The starting design is a 126-residue nanobody that sits with its CDR2 and CDR3 loops against the 16S rRNA (guanine(966)-N(2))-methyltransferase RsmD from Chloroflexota. All structures and changes in binding described here are computed predictions, with no laboratory measurement behind them.

Target: MRVIAGKAKGHSLKCPKEPHIRPTADMIRGAIFSALESLPIDWTPTLDLYAGTGALGIEALSRGAEEADFVEQNPKCCSIIKENLEHTGFTEKARVYRLEARKAIRTLHKQYGLVFMDPPYSDRTTQTIMKDMASSDLVGRQSTIVMEHSQRTNPESSYGEFQMTKRLRHGDTCVSIFRQGGGPN

Starting design: QVQLQESGGGLVQAGGSLRLSCAASGGTDSILTMAWFRQAPGKAREFAAGIQKYVIDNDYEDSVKGRFTISRDNAKNTMYLQMNSLKPEDTAVYYCAASTGLRWRRIKRPSFYKYWGKGTQVTVSS

Modelled complex:
């Protein structure tokens, strides 16, 4: 797995060696950022809520985000994110929180321009985290929420003021992009 | 009402070590960030080290990185600063500070901190 574009293009990213953990394909990450770059959005600060290796948040930093927060409850994954931030040179633009995602939504007090969420695949987890995020102080009218989910999960077309504006598909993985309908004129 | 009390200051030879403690009491459940600041005579108060709940790494000013280690014992509501390889330039009053916030970009700014101790003197002789 490697950084696709930007200041750290081509740098390899460390992944967990566990056999059940599979790297997200570079193609789906490329598709996500291609879609995001077509939108008039400010990526700073970025939140990587289920950060894993930090690949999504690090890609955002590489492409010009000036600040990213990474939330991950697994201590081994937190260490991997730290190593990846050091290797890519983004340590000073990033903060890694060891914290469960729903508690992070209640504890962080910052509004994000871009939010990535890759929760464990289930309909209940997807619905719950999306509802919590959409109603939180972490997002507002200028925010974009990017949710990775399985093809079998059917997120709602809207959550509070956020509307699904795009869906991407690569194999069994889907990515849904949400923005507020009352966004900038 | 949060109260902070520093201890462990004193006089030490250059190259020596000291360990500072900051005991927190009163309404401490809301504290998410603690830090050490230091103030040399005639100078502004400056950040030395910080520690945040839920954050995997601590923060250090460049001049102390590798020599100072901040830690926290949450059960005792006590923060520590282990200061090794001390230099005369480390001579200052050291203040404990606490905040209810996690905004890490602000951790080095005194205005981020609501609660302050009275300070403890550290003097490093050549």
């Amino acid at each position: 797995m490697r950084v696709i574009a930007g200041k750290a293009k081509g740098h390899s990213l460390k992944c967990p060696k566990e056999p059940h953990i599979r790297p997200t394909a570079d193609m789906i990450r490329g598709a996500i950022f291609s879609a995001l770059e077509s939108l008039p959005i400010d990526w700073t600060p970025t939140l990587d809520l289920y950060a894993g290796t930090g690949a999504l948040g690090i890609e955002a930093l590489s492409r010009g985000a000036e600040e990213a927060d990474f939330v991950e409850q697994n201590p081994k994954c937190c260490s991997i994110i730290k190593e990846n931030l050091e290797h890519t040179g983004f340590t000073e633009k990033a903060r890694v929180y060891r914290l469960e995602a729903r508690k992070a939504i209640r504890t962080l007090h910052k509004q994000y321009g871009l939010v990535f969420m890759d929760p464990p695949y289930s309909d209940r987890t997807t619905q719950t985290i999306m509802k919590d995020m959409a109603s939180s102080d972490l997002v507002g009218r200028q925010s974009t929420i990017v949710m990775e989910h399985s093809q079998r999960t059917n997120p709602e077309s809207s959550y509070g003021e956020f509307q699904m504006t795009k869906r991407l598909r690569h194999g069994d993985t889907c990515v849904s992009i949400f923005r507020q309908g009352g966004g900038p004129n | 009402q949060v109260q902070l009390q520093e201890s462990g200051g004193g006089l030490v030879q250059a190259g020596g070590s000291l360990r500072l403690s900051c005991a927190a009491s009163g309404g401490t459940d809301s504290i998410l960030t603690m830090a050490w600041f230091r103030q040399a005579p005639g100078k502004a108060r400056e950040f030395a080290a910080g520690i945040q709940k839920y954050v995997i790494d601590n923060d250090y000013e460049d001049s102390v990185k590798g020599r100072f280690t901040i830690s926290r014992d949450n059960a005792k509501n006590t923060m520590y600063l282990q200061m090794n390889s001390l230099k005369p330039e480390d001579t200052a009053v050291y203040y404990c500070a606490a905040s209810t916030g996690l905004r890490w970009r602000r951790i080095k700014r005194p205005s981020f901190y609501k609660y302050w101790g009275k300070g403890t003197q550290v003097t490093v002789s050549s």

Numbering is sequential along each chain and follows no antibody scheme. CDR2 runs beside a target strand, where binder Tyr54 and Ile56 form backbone hydrogen bonds with target Arg98 and Val96. Binder Gln52, Val55 and Asp59 gather around target Arg95, while binder Asp57 reaches Lys82 on a target helix. From CDR3, Trp104 and Arg105 cover an adjoining patch that includes the target's acidic Glu67 and Asp69.

## Design 1: L32S and Y54L

Together, L32S in CDR1 and Y54L in CDR2 are predicted to be strongly deleterious. Binder Leu32 only grazes target Thr107, whereas Tyr54 lies against target Leu99, Lys103 and Thr107 and hydrogen-bonds to Lys103. The variant has no reliable placement on the target. Losing the tyrosine is the likelier cause, although the pair does not separate the two effects.

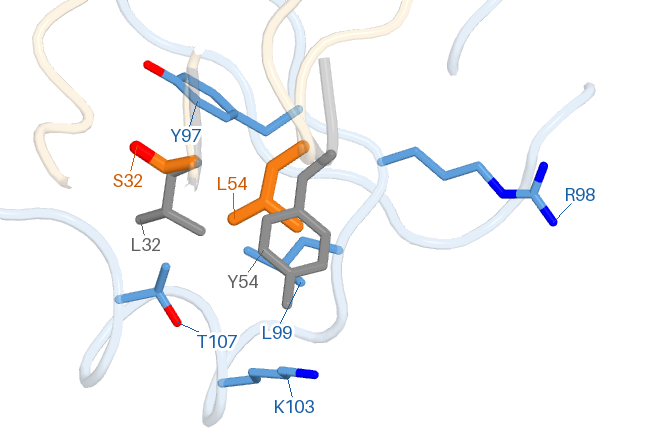
Y54L and L32S laid onto the earlier design's pose near target Leu99, Lys103 and Thr107, with old side chains gray, new ones orange and target residues blue. In every panel, a dashed line is a polar contact in that particular model; the discussion ignores those that don't recur across predictions.

## Design 2: D59E

D59E in CDR2 gives a large predicted loss. Binder Asp59 forms a salt bridge with target Arg95, and with glutamate the complex becomes uncertain. Since the charge is unchanged and the side chain is just one methylene longer, this site probably depends on reach as well as charge.

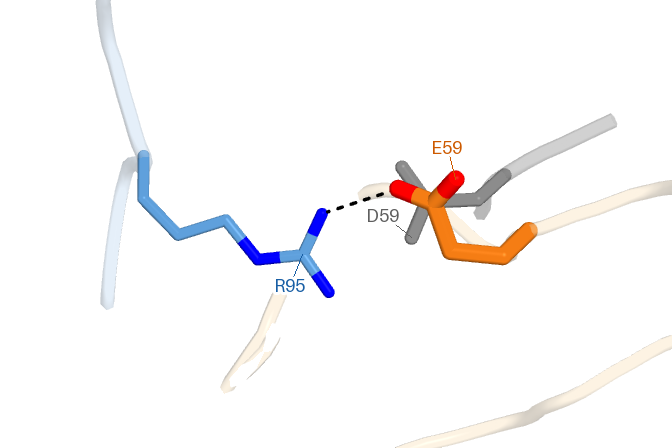
D59E with target Arg95.

## Design 3: W104F

For W104F in CDR3, the predicted effect is negative. Binder Trp104 rests against target Glu67, Lys93, Ala94 and Arg95 and hydrogen-bonds to Asp69. Phenylalanine retains only the packing against Arg95. Its smaller ring covers less surface and lacks the indole NH that can donate to a carboxylate, which plausibly explains the loss.

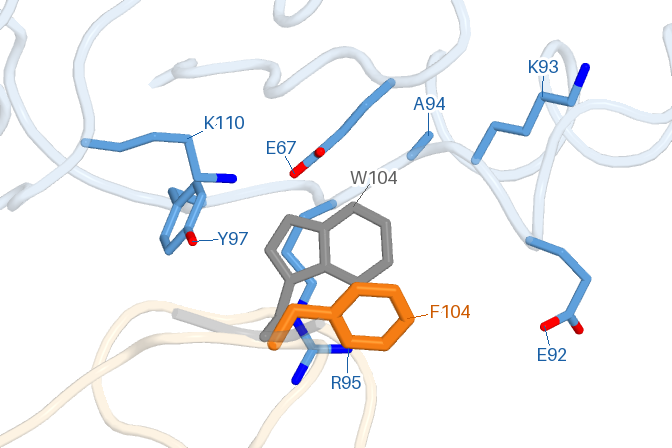
W104F among target Glu67, Lys93, Ala94 and Arg95.

## Design 4: Y54S

Y54S is predicted to be very harmful. Serine keeps a hydroxyl but holds it close to the backbone, probably too far from target Lys103, and has no ring to lay against Leu99 and Thr107. No dependable binding arrangement emerges, and the starting design remains the incumbent, the best so far.

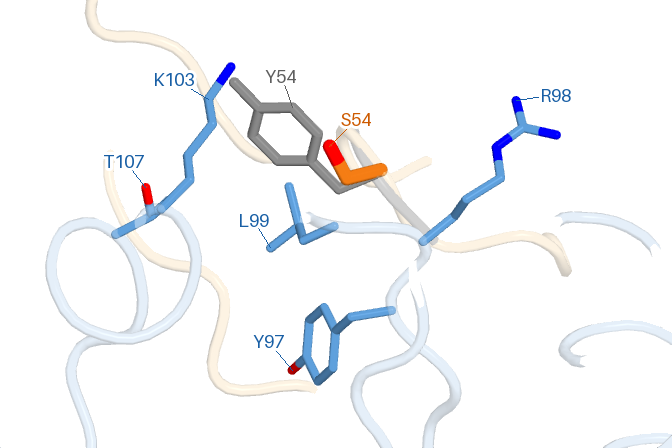
Y54S beside target Arg98, Leu99, Lys103 and Thr107.

## Design 5: Q52M and I56L

Combining Q52M and I56L in CDR2 yields a predicted gain. Binder Gln52 hydrogen-bonds to target Arg95, while Met52 makes no persistent contact with the target. Leu56 preserves the isoleucine's backbone bond to target Val96 and its packing against Cys78, Lys82 and Val96, and it also touches Arg98. This comparison alone cannot assign the credit. Both substitutions pass into the new incumbent.

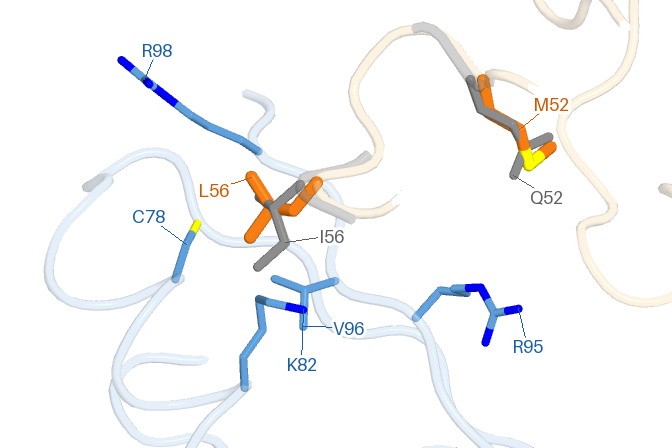
Q52M and I56L with target Cys78, Lys82, Arg95, Val96 and Arg98.

## Design 6: L56I

L56I, which restores the original isoleucine, is predicted to be beneficial. Binder Ile56 touches the same target residues as leucine, Arg98 included, so the contacts do not explain the preference. A beta-branched side chain may better suit the extended backbone beside target Val96.

This design becomes the incumbent. It differs from the start only by Q52M, which isolates that substitution as a predicted gain, even though it gives up a hydrogen bond.

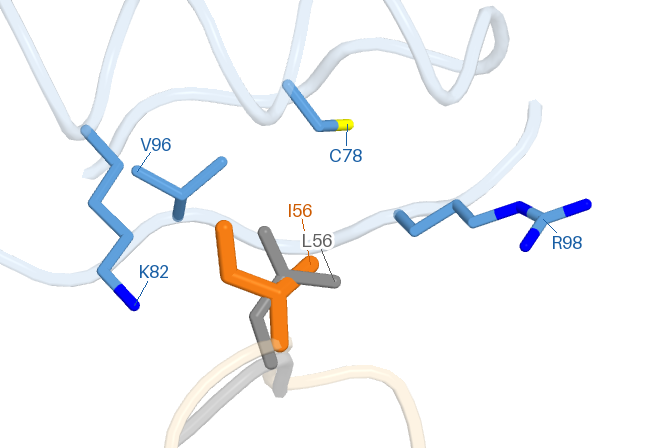
L56I against target Cys78, Lys82, Val96 and Arg98.

## Design 7: R105I

With R105I in CDR3, the predicted effect is strongly negative. Binder Arg105 lies along target Glu67, forms a salt bridge with it and hydrogen-bonds to the backbone of Glu66. An isoleucine side chain offers this acidic patch neither a charge nor a donor, which may be why the nanobody can no longer be placed with confidence.

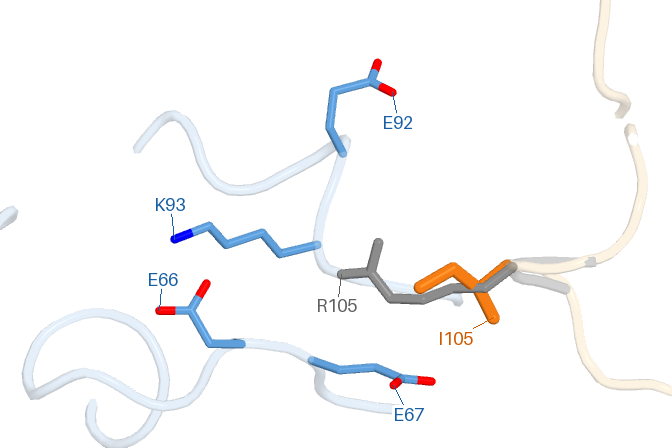
R105I near target Glu66, Glu67, Glu92 and Lys93.

## Design 8: Y54I

Y54I brings a large predicted loss. In the incumbent, Tyr54 packs against target Leu99 and Thr107 and hydrogen-bonds to Lys103. Isoleucine leaves the binding mode unresolved, suggesting that hydrophobic bulk cannot stand in for a long, flat ring with a polar tip.

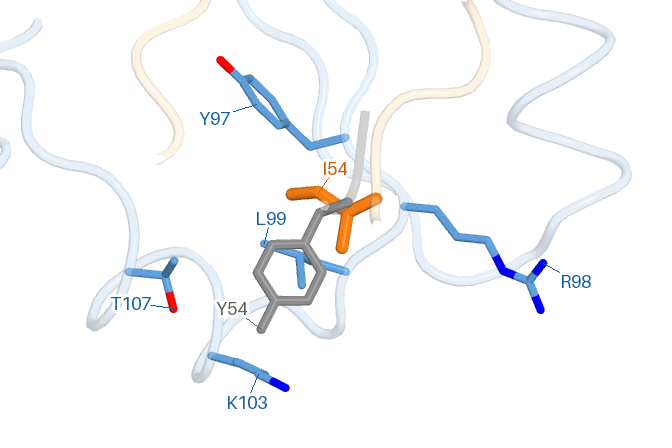
Y54I with target Arg98, Leu99, Lys103 and Thr107.

## Design 9: V55Y and D57V

The CDR2 pair V55Y and D57V is predicted to be highly deleterious. Binder Val55 nestles against target Arg95 and Tyr97, and Asp57 forms a salt bridge with target Lys82. Tyrosine may crowd the first site, while valine removes the charge from the second. The variant yields no trustworthy interface, and either substitution could be responsible.

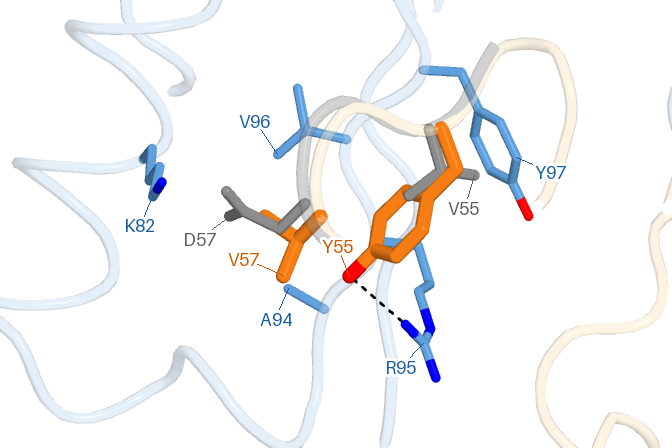
V55Y and D57V with target Lys82, Arg95, Val96 and Tyr97.

## Design 10: V55E and D57Q

Making V55E and D57Q together produces a large predicted loss, with no well-defined complex. Glutamate puts a charge where binder Val55 supplies nonpolar packing against target Arg95 and Tyr97, and glutamine gives up the salt bridge to target Lys82. A nearby arginine does not guarantee that an acid will fit, but this pair alone cannot show which change is costly.

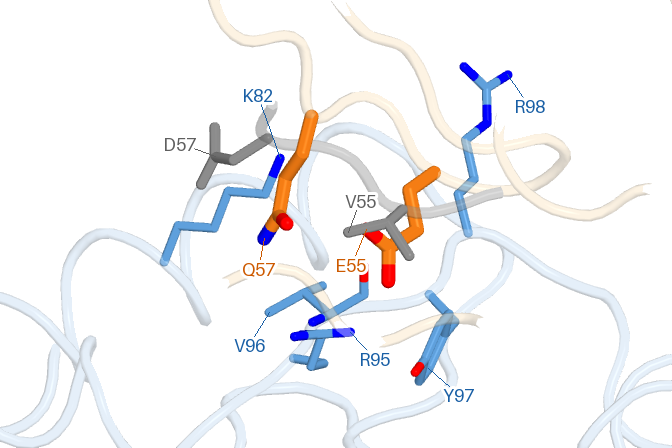
V55E and D57Q near target Lys82, Arg95, Val96 and Tyr97.

## Design 11: Y54S and R105Y

Y54S with R105Y is predicted to be very harmful. The binder loses both the ring that meets target Leu99 and Thr107 and the positive charge that pairs with target Glu67, and its position becomes uncertain. Y54S alone is already a large predicted loss in the starting design, so little can be concluded about Tyr105.

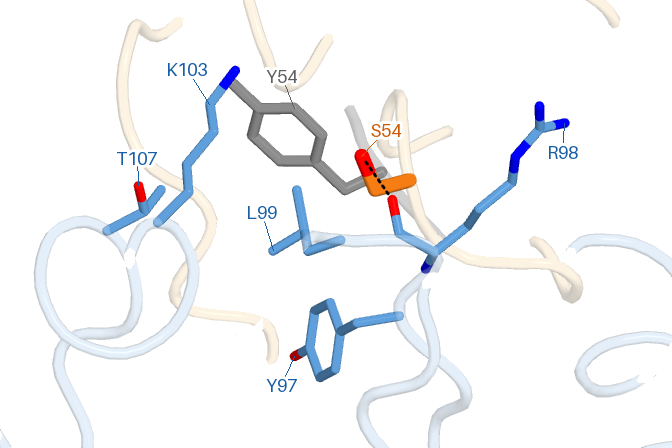
Y54S near target Arg98, Leu99, Lys103 and Thr107.

## Design 12: Y54A

The predicted effect of Y54A is strongly negative. Binder Ala54 keeps the backbone hydrogen bond with target Arg98 and still touches Leu99, but the Thr107 packing and the Lys103 hydrogen bond disappear. Binder Ile56 also loses contact with target Arg98. Because the backbone pairing at position 54 survives, the loss points to the tyrosine side chain itself.

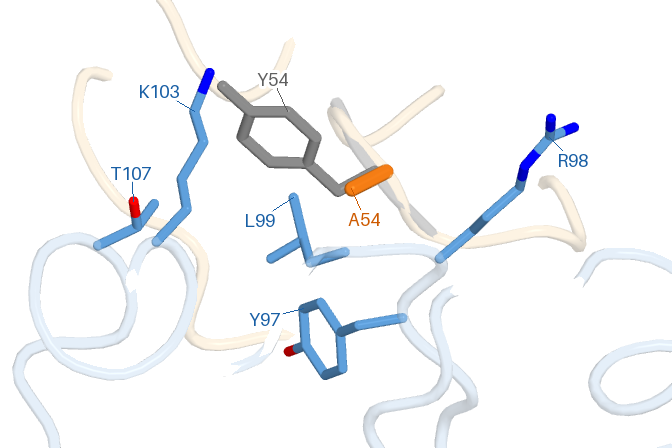
Y54A beside target Arg98, Leu99, Lys103 and Thr107.

## Design 13: W104Q

W104Q is predicted to be severely deleterious. Glutamine could in principle donate a hydrogen bond to target Asp69, as tryptophan does, but it lacks the broad ring that covers target Glu67 and Lys93 through Arg95. No convincing pose results. Given the milder loss with phenylalanine, aromatic surface appears to matter here.

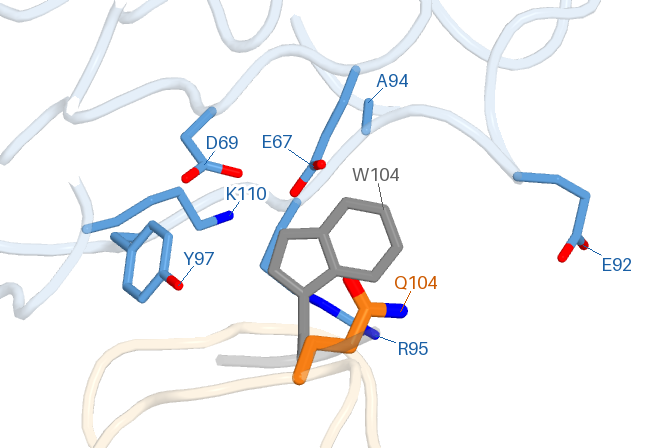
W104Q among target Glu67, Asp69, Ala94, Arg95 and Tyr97.

## Design 14: V55F

V55F leads to a large predicted loss. Phenylalanine is nonpolar like binder Val55 but much bigger, and the variant finds no reliable fit. The space beside target Arg95 and Tyr97 probably cannot take a ring without disturbing the backbone hydrogen bonds on either side.

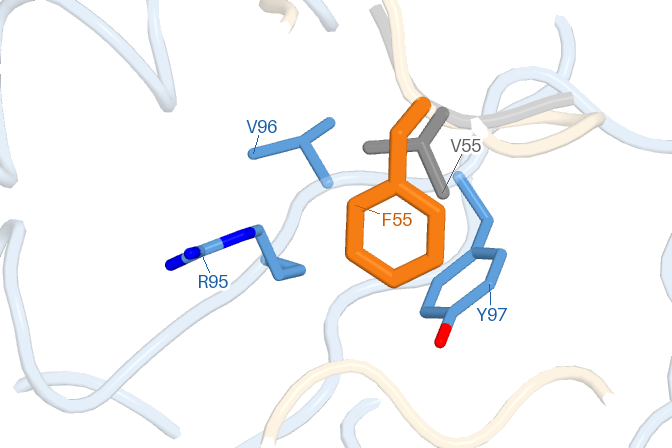
V55F laid onto the earlier design's pose, with target Arg95, Val96 and Tyr97.

## Design 15: Y54V

Y54V is predicted to be highly harmful, leaving the nanobody's placement in doubt. Valine suits an extended backbone, but it cannot reproduce the tyrosine's hydrogen bond to target Lys103 and probably falls short of Thr107. Like leucine, serine, isoleucine and alanine, it lacks both the ring and the distant hydroxyl, so their separate contributions remain unknown.

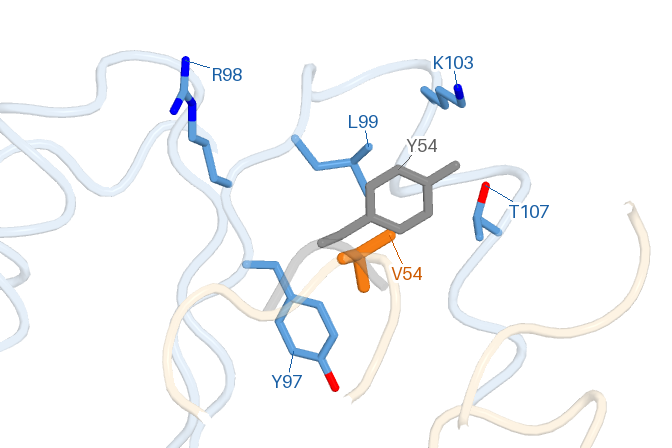
Y54V laid onto the earlier design's pose, with target Leu99, Lys103 and Thr107.

## Design 16: D57Q

On its own, D57Q is predicted to be helpful. Binder Gln57 gives up the salt bridge to target Lys82 but still packs against that residue. It also reaches Arg95 and Val96 and hydrogen-bonds to the Val96 backbone. The longer side chain, with an amide donor that aspartate lacks, seems to tie CDR2 more closely to the target strand.

This design becomes the incumbent. It also implicates V55E in the loss of design 10, which carries the same glutamine on the same background.

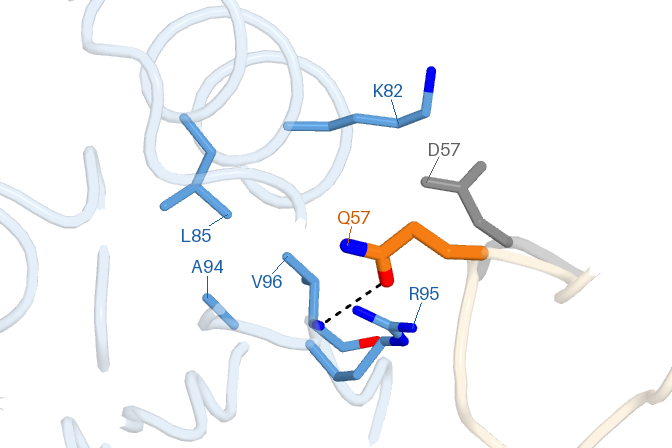
D57Q with target Lys82, Leu85, Ala94, Arg95 and Val96.

## What the target wants

The best design overall is design 16, which carries Q52M and D57Q. It has a confidently modelled interface and represents a large predicted gain over the start.

Final design: QVQLQESGGGLVQAGGSLRLSCAASGGTDSILTMAWFRQAPGKAREFAAGIMKYVIQNDYEDSVKGRFTISRDNAKNTMYLQMNSLKPEDTAVYYCAASTGLRWRRIKRPSFYKYWGKGTQVTVSS

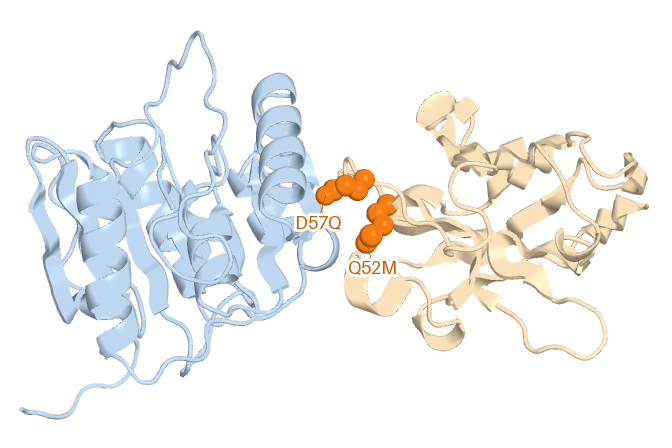
The whole final complex, with the target pale blue, the binder pale orange and the Q52M and D57Q side chains as orange spheres.

The predictions favor a binder whose CDR2 pairs its backbone with target Val96 and Arg98. Along that stretch they prefer tyrosine at binder position 54 to reach Lys103 and Thr107 on the target, compact valine at 55, isoleucine over leucine at 56, glutamine at 57 to bond to the target backbone, and short, acidic aspartate at 59 opposite target Arg95. Methionine is favored over glutamine at 52, for reasons the contacts do not reveal.

In CDR3, where Leu102 also meets target Tyr97, the predictions favor tryptophan at 104 for broad packing and a hydrogen bond to target Asp69, and positively charged arginine at 105 against target Glu67. They argue against small or aliphatic residues at 54, a ring or a negative charge at 55, a longer acid at 59, a smaller side chain at 104 and a nonpolar replacement at 105.